An acidic patch, an exposed stretch of backbone and a cluster of nonpolar side chains each call for different chemistry, and a binder at this site faced all three at once. The target was an anti-sigma factor antagonist from Actinomycetes, and the binder was a nanobody of 119 residues.

Target sequence: MTEPDLTVDQQIHEAGPVLLKVTGELDHHTAPRLTQALEDIHLSPGTALVVDLCDLTYCDSTGITVLVTAYQRAEAAGSSFSLAGLGRDLTRMFQTVGLDQVFALHPTTDAAVAAVRH

Starting binder: QLQLVESGGGLVQAGGSLRLSCTASGRTNHMGWFRQGPGKEREFVALIRRRRGSTYYADSVKGRFTISRDNAKNTLYLQMNSLKSEDTAVYYCAAAKMVIGGYFLADYWGKGTRVTVSS

Predicted starting complex, target first:
């Protein structure tokens, strides 16, 4: 059975934020799929984007660059951007390399959504 | 609960070869080998991605070790050639749900298999 290397699912949370779930392997070959999905999302003041990484299994520097670029686009648009679905080990890795200085990090999408409403 | 069981360790003379195996009790994502020498910290040896099958090696073993996997058998292999005394270590099989930024975020570890390289 052949599975796609990366899938990107968009949903609107009932509280309003856009949830973008990234599943699989994010690298040079798959990054264009995520980039396109991110560019298709309208960002403006009062909007919120939560990228869920709970089923992301691989991410290289190209993938990290896509996420940083999306963060920068959201900042420029006055929109909220955060990452969700980070377990303890992934959160610690982000903190070690300083990515927690860029991204708001949450263990679940529910936590990320709650943080947006406050 | 995923279990990982290594086998194939032993005593081998420098310059020799040895093949390690690791059988997983179920489907795994990325897999890798780590090792811990006497009095040293555990260090990365090699990994293999599930989907693309790409392999990555520590500089100290590149060109001498080959990682491979048989997904149908849930088995990971490490072919070790041109062994040196500094390769003496307990070798651990690991499974990770996530590899990110060059970090292998292991979820599961085997008990290890001892490799001793005599000069």
């Amino acid at each position: 059975m052949t599975e796609p290397d990366l899938t990107v699912d968009q949903q609107i949370h009932e509280a309003g934020p856009v949830l973008l779930k990234v599943t699989g392997e994010l690298d040079h070959h798959t990054a264009p799929r995520l980039t396109q999905a991110l560019e298709d999302i309208h960002l403006s003041p009062g909007t919120a984007l939560v990228v869920d990484l709970c089923d992301l299994t691989y991410c290289d520097s190209t993938g990290i660059t896509v996420l940083v670029t999306a963060y920068q686009r959201a900042e420029a648009a006055g929109s909220s951007f955060s990452l969700a679905g980070l377990g303890r080990d992934l959160t610690r890795m982000f903190q070690t390399v300083g990515l927690d200085q860029v991204f708001a990090l949450h263990p679940t999408t529910d936590a990320a959504v709650a943080a947006v409403r406050h | 609960q995923l279990q990982l069981v290594e086998s194939g360790g032993g005593l081998v003379q420098a310059g020799g070869s040895l093949r390690l195996s690791c059988t997983a009790s179920g489907r795994t994502n990325h897999m890798g080998w780590f090792r811990q020498g006497p009095g040293k910290e555990r260090e990365f040896v090699a990994l293999i991605r599930r989907r693309r099958g790409s392999t990555y090696y520590a500089d100290s073993v590149k060109g001498r070790f080959t990682i491979s996997r048989d997904n149908a058998k849930n088995t990971l292999y490490l072919q070790m050639n041109s062994l040196k005394s500094e390769d003496t270590a307990v070798y651990y099989c690991a499974a990770a749900k996530m590899v990110i930024g060059g970090y292998f975020l292991a979820d599961y570890w085997g008990k290890g298999t001892r490799v001793t390289v005599s000069s």

Every structure and every change in binding described here was predicted by computer, and none was measured. Residues are numbered sequentially along each chain, without an antibody numbering scheme. Each variant was made from the incumbent, the best binder up to that point.

Consider arginine 51 to tyrosine, which was predicted to worsen binding greatly. The arginine had formed a salt bridge with target Glu3 and a hydrogen bond to the backbone of Pro4. Tyrosine still rested against target Asp5 and Glu25 but made neither polar contact, suggesting that bulk was a poor substitute for arginine's charged tip among these acids.

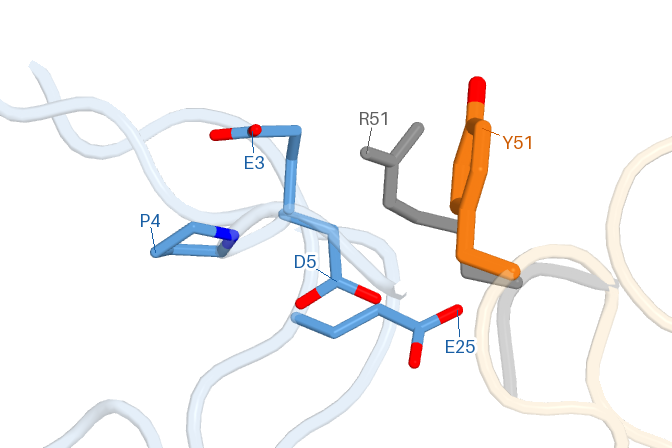
Arginine 51 to tyrosine, with the old side chain gray, the new one orange and target Glu3, Pro4, Asp5 and Glu25 blue. Only one of the repeated predictions is pictured each time, with dashes for its possible hydrogen bonds; the text counts only contacts that most of the models share.

Given arginine 51 to asparagine, tyrosine 56 to leucine and leucine 105 to aspartate, the model expected much diminished binding. Position 51 lost the same polar contacts, and position 56 lost its hydrogen bond to target Tyr58. The new aspartate paired with target Arg92 but also lay near the like-charged Asp89. Any of the three replacements could have contributed.

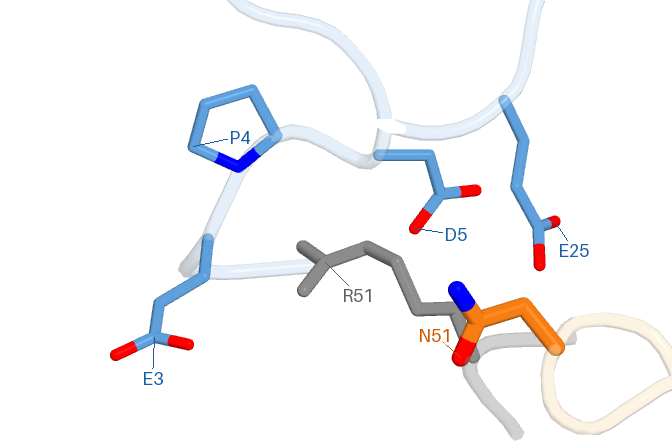
Arginine 51 to asparagine, beside target Glu3, Pro4, Asp5 and Glu25.

Histidine 30 to phenylalanine, arginine 49 to glycine, tyrosine 56 to threonine and lysine 97 to arginine together strongly disfavored predicted binding. The binder could not be placed reliably, so its new contacts were unknown. Removing Arg49, which had bridged target Glu25 and Asp27, was one plausible cause.

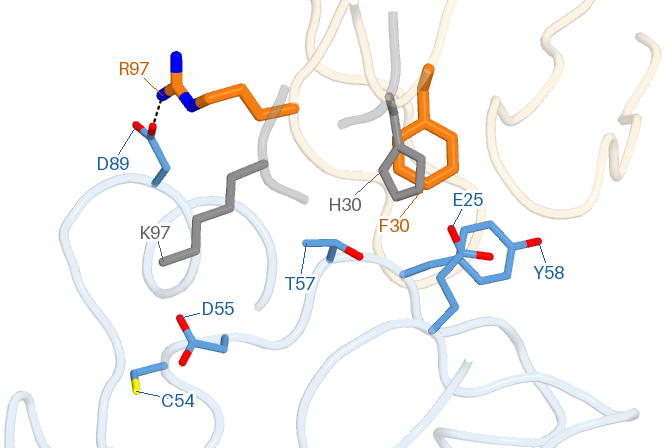
Histidine 30 to phenylalanine and lysine 97 to arginine, with target Glu25, Cys54, Thr57 and Tyr58.

The model suggested that arginine 49 to isoleucine, tyrosine 103 to alanine and leucine 105 to isoleucine left affinity far lower than before. Ile49 touched target Glu25 and Tyr58 but could form no salt bridges. Ala103 only grazed target Met93, where the tyrosine ring had covered Met93 and Val97. Both charge pairing and nonpolar burial probably suffered.

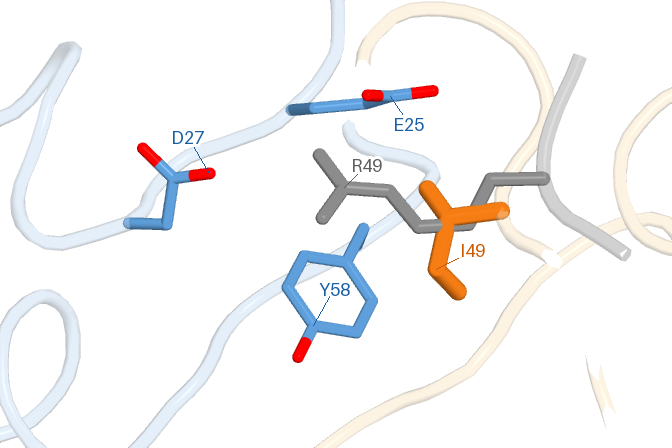
Arginine 49 to isoleucine, with target Glu25, Asp27 and Tyr58.

In the variant arginine 27 to tyrosine, computed affinity roughly matched the incumbent's. Neither side chain held a lasting contact with the target here, which probably explained why this arginine could be spared. The starting design remained the incumbent.

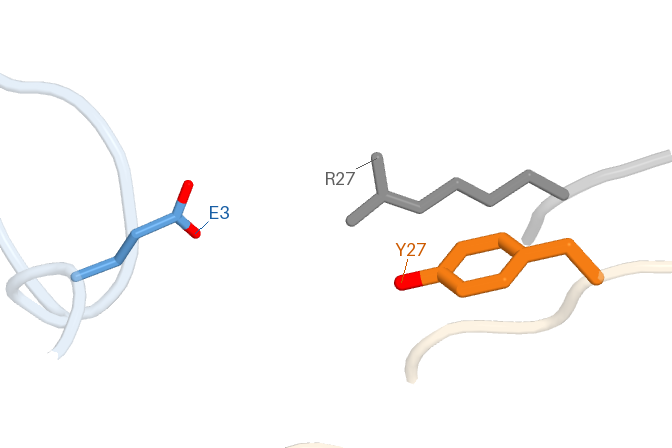
Arginine 27 to tyrosine, shown with target Glu3.

Four replacements were made together: histidine 30 to tyrosine, arginine 49 to histidine, methionine 98 to glutamine and valine 99 to leucine. The predicted outcome was a steep decline, with no dependable placement of the binder. Histidine is shorter than arginine and mostly uncharged, so it was unlikely to preserve the salt bridges at position 49. Val99 had also paired its backbone with target Thr57 and Cys59, an arrangement that may have been disturbed.

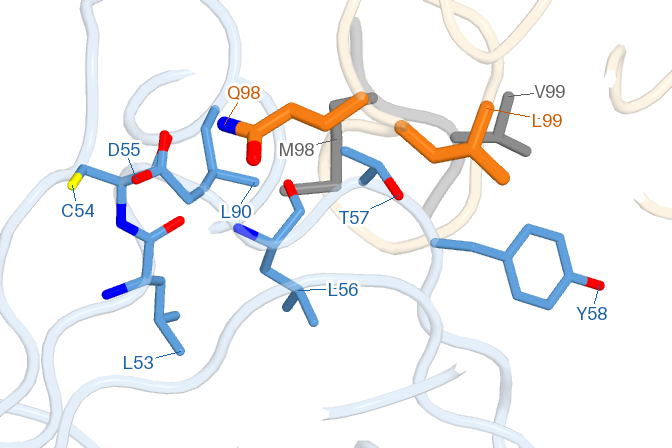
Methionine 98 to glutamine and valine 99 to leucine, laid onto the earlier design's pose, with target Leu56, Thr57, Tyr58 and Leu90.

Consider lysine 97 to arginine on its own, which improved modelled binding. Lysine had donated a hydrogen bond to the backbone of target Cys54, whereas arginine's broader guanidinium group reached the backbone of Leu56 as well. Binder His30 and Met98 also gained contact with target Tyr58. The extra anchoring probably helped, and this variant became the incumbent.

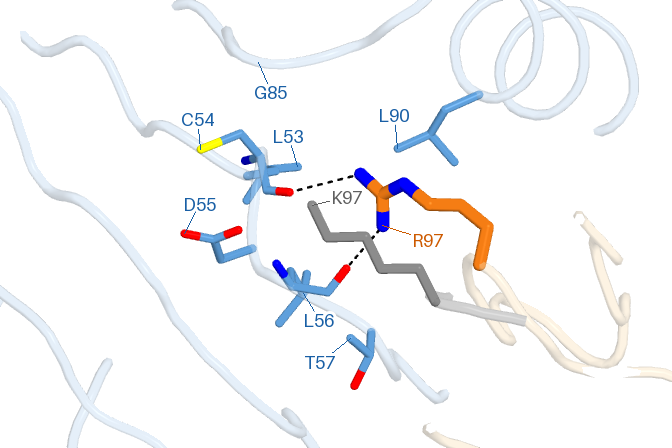
Lysine 97 to arginine, with target Cys54, Asp55, Leu56 and Thr57.

Given methionine 98 to valine, glycine 101 to leucine and leucine 105 to proline, binding was expected to diminish. Leu101 added packing against target Asp60, Ser61 and Ile64. However, Val98 no longer reached target Leu56 or Tyr58, and Pro105 gave up Asp89, Leu90 and Met93. The losses apparently outweighed the gain.

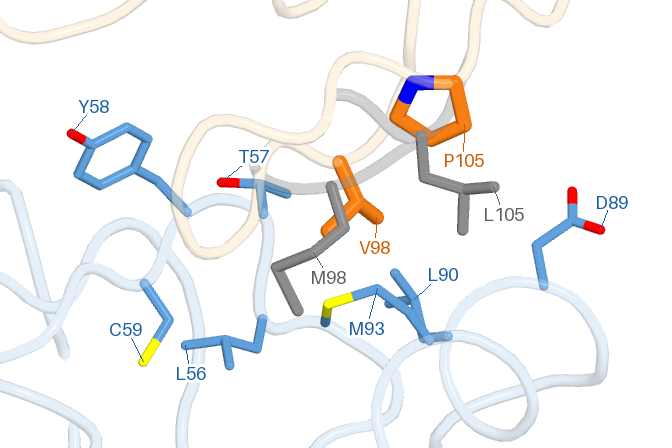
Methionine 98 to valine and leucine 105 to proline, with target Leu56, Tyr58, Asp89, Leu90 and Met93.

Methionine 98 to leucine alone disfavored binding in the model. The branched side chain kept target Thr57 and Leu90 but missed Leu56 and Tyr58, and binder His30 lost a hydrogen bond to target Thr57. In this version of the loop, flexible methionine seemed the better fit.

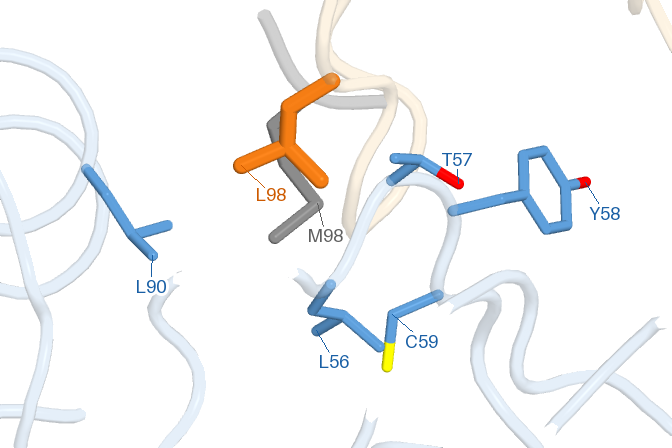
Methionine 98 to leucine, with target Leu56, Thr57, Tyr58 and Leu90.

The model suggested that arginine 52 to tyrosine, valine 99 to threonine and isoleucine 100 to valine left affinity much lower. No trustworthy complex emerged, so only the old contacts offered clues. Arg52 had paired with target Asp5 and Asp27, and Ile100 had nestled against target Cys59, Met93 and Phe94. Losing a charge while shortening a nonpolar side chain may have loosened both regions.

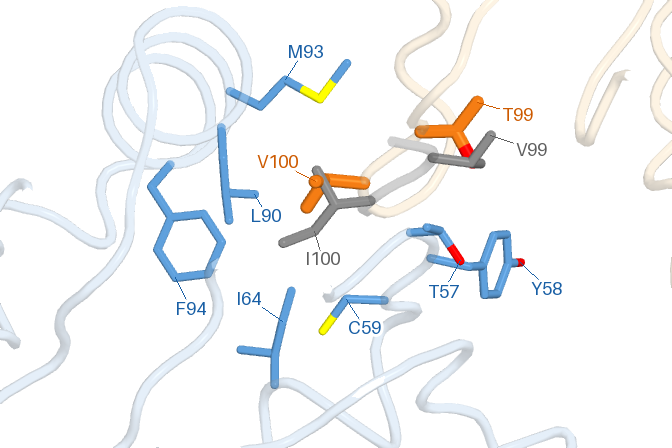
Isoleucine 100 to valine and valine 99 to threonine, with target Tyr58, Cys59, Met93 and Phe94.

In the variant combining arginine 51 to lysine, arginine 97 to tryptophan, methionine 98 to phenylalanine and isoleucine 100 to leucine, predicted affinity fell far below the incumbent's. Lys51 kept the positive charge yet lost target Glu3, and Trp97 lacked the hydrogen bonds to the target backbone. Phe98 packed more widely and Leu100 kept the same partners, but this apparently did not compensate.

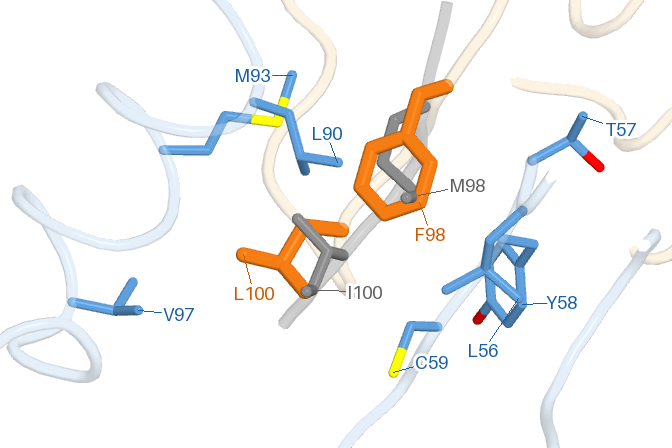
Methionine 98 to phenylalanine and isoleucine 100 to leucine, with target Leu56, Cys59, Leu90 and Met93.

The binder next received methionine 98 to leucine, glycine 101 to leucine, phenylalanine 104 to isoleucine and alanine 106 to isoleucine. The computed outcome was an improvement, and all four were carried forward. Leu101 kept glycine's backbone hydrogen bond to target Cys59 while reaching Asp60, Ser61 and Ile64, and Leu98 now touched target Leu56. Neither new isoleucine made a persistent contact. Leu101 was a tempting explanation, but it was never tested alone and had also appeared in a poorer variant.

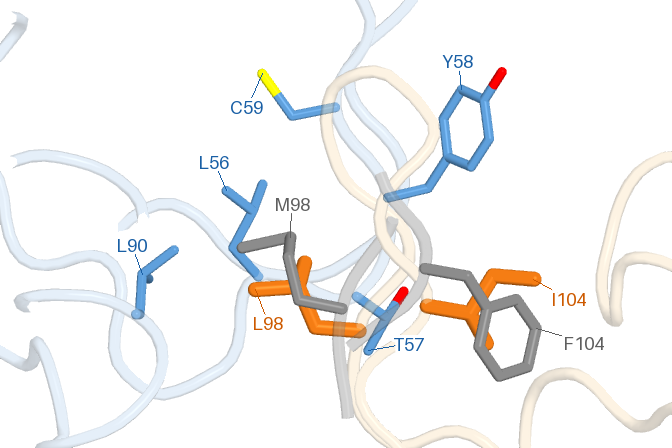
Methionine 98 to leucine and phenylalanine 104 to isoleucine, with target Leu56, Thr57, Tyr58 and Leu90.

Consider asparagine 29 to leucine, arginine 97 to serine and isoleucine 100 to valine, which worsened predicted binding. In the incumbent, positions 29 and 97 only brushed the target, whereas Ile100 met target Cys59, Leu90, Met93 and Phe94. Valine, one carbon smaller, retained only Met93, making lost packing a likely but unproven cause.

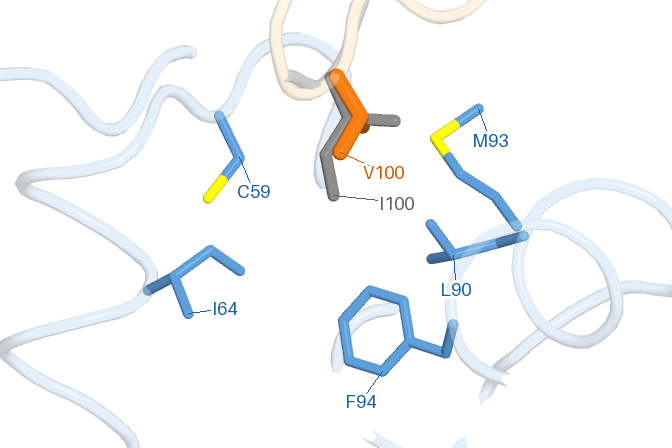
Isoleucine 100 to valine, with target Cys59, Leu90, Met93 and Phe94.

Given leucine 105 to isoleucine, the model expected essentially unaltered binding. Glancing contacts with target Asp89 and Leu90 became closer packing on Asp89 alone. The position seemed to accept either isomer, and leucine stayed.

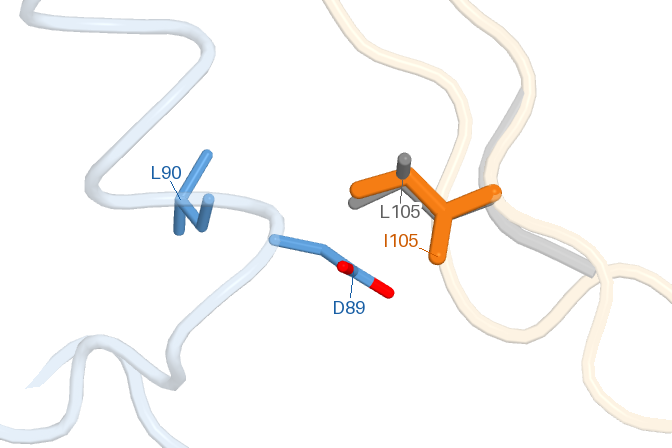
Leucine 105 to isoleucine, with target Asp89 and Leu90.

Arginine 50 to tryptophan, serine 54 to threonine and leucine 98 to serine together favored modelled binding, giving a new incumbent. Their own contacts did not explain why: Trp50 and Thr54 had no stable partner, and Ser98 kept only target Thr57. The benefit may have been indirect, since binder Ile100 took up contact with target Leu56 and binder Arg51 moved its salt bridge from target Glu3 to Asp5.

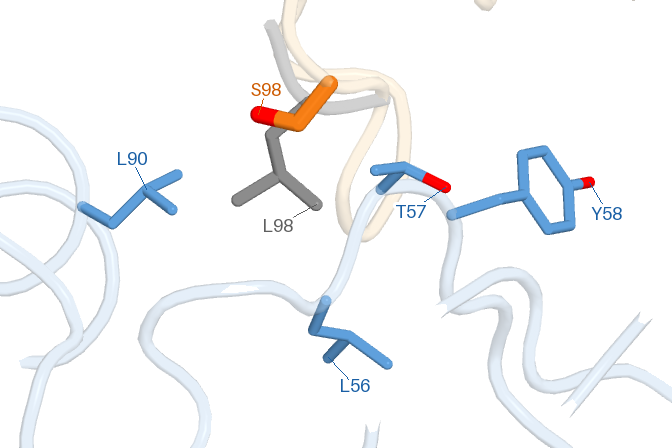
Leucine 98 to serine, with target Leu56, Thr57, Tyr58 and Leu90.

The model suggested that arginine 97 to lysine left affinity about where it was. Both side chains merely skimmed target Thr57, so arginine's earlier advantage seemed to depend on backbone hydrogen bonds that this loop no longer made. Arginine was retained.

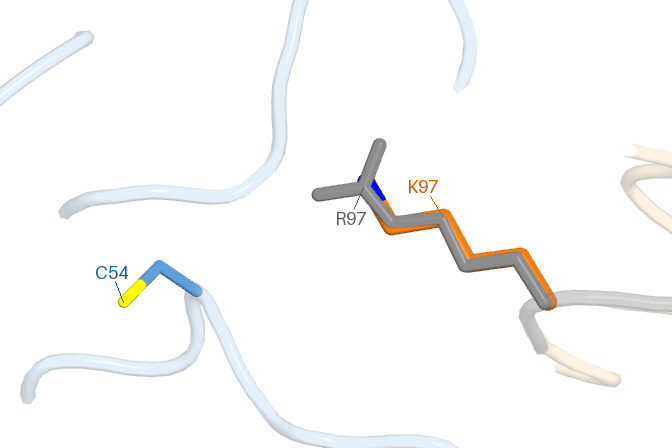
Arginine 97 to lysine, shown with target Cys54.

The best design overall therefore differed from the start by Trp50, Thr54, Arg97, Ser98, Leu101, Ile104 and Ile106. It was predicted to bind far better, with a confidently modelled interface.

Final binder: QLQLVESGGGLVQAGGSLRLSCTASGRTNHMGWFRQGPGKEREFVALIRWRRGTTYYADSVKGRFTISRDNAKNTLYLQMNSLKSEDTAVYYCAAARSVILGYILIDYWGKGTRVTVSS

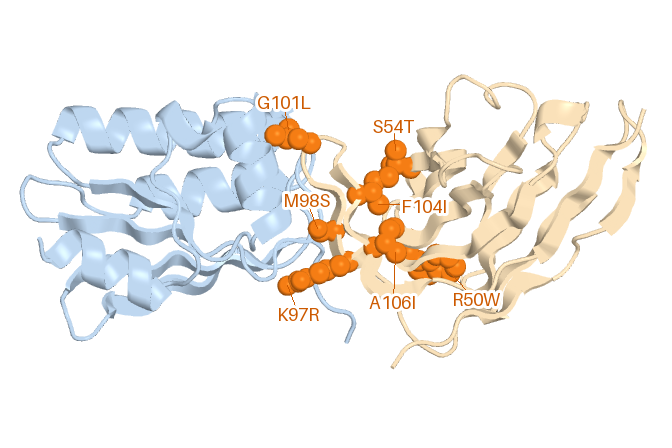
The whole final complex, with the target pale blue, the binder pale orange and side chains that differ from the start as orange spheres.

Against this target, the predictions favored arginines at binder positions 49, 51 and 52, facing target Glu3, Asp5, Glu25 and Asp27. Every variant that replaced one fared far worse, although only position 51 was tested alone. The favored designs also paired the backbone of binder residues 99 and 101 with target Thr57 and Cys59, while binder His30 and Tyr56 supplied hydrogen bonds to target Thr57 and Tyr58.

For the nonpolar cluster, the favored combination placed binder Ile100 and Tyr103 against target Leu90 and Met93, and binder Leu101 against target Ile64. Preferences at binder positions 97 and 98 appeared to depend on the surrounding sequence, while positions 27 and 105 had some freedom. The predictions argued against removing the three arginines and, more tentatively because the replacements came in groups, against shrinking positions 100 and 103 or putting aspartate or proline at 105.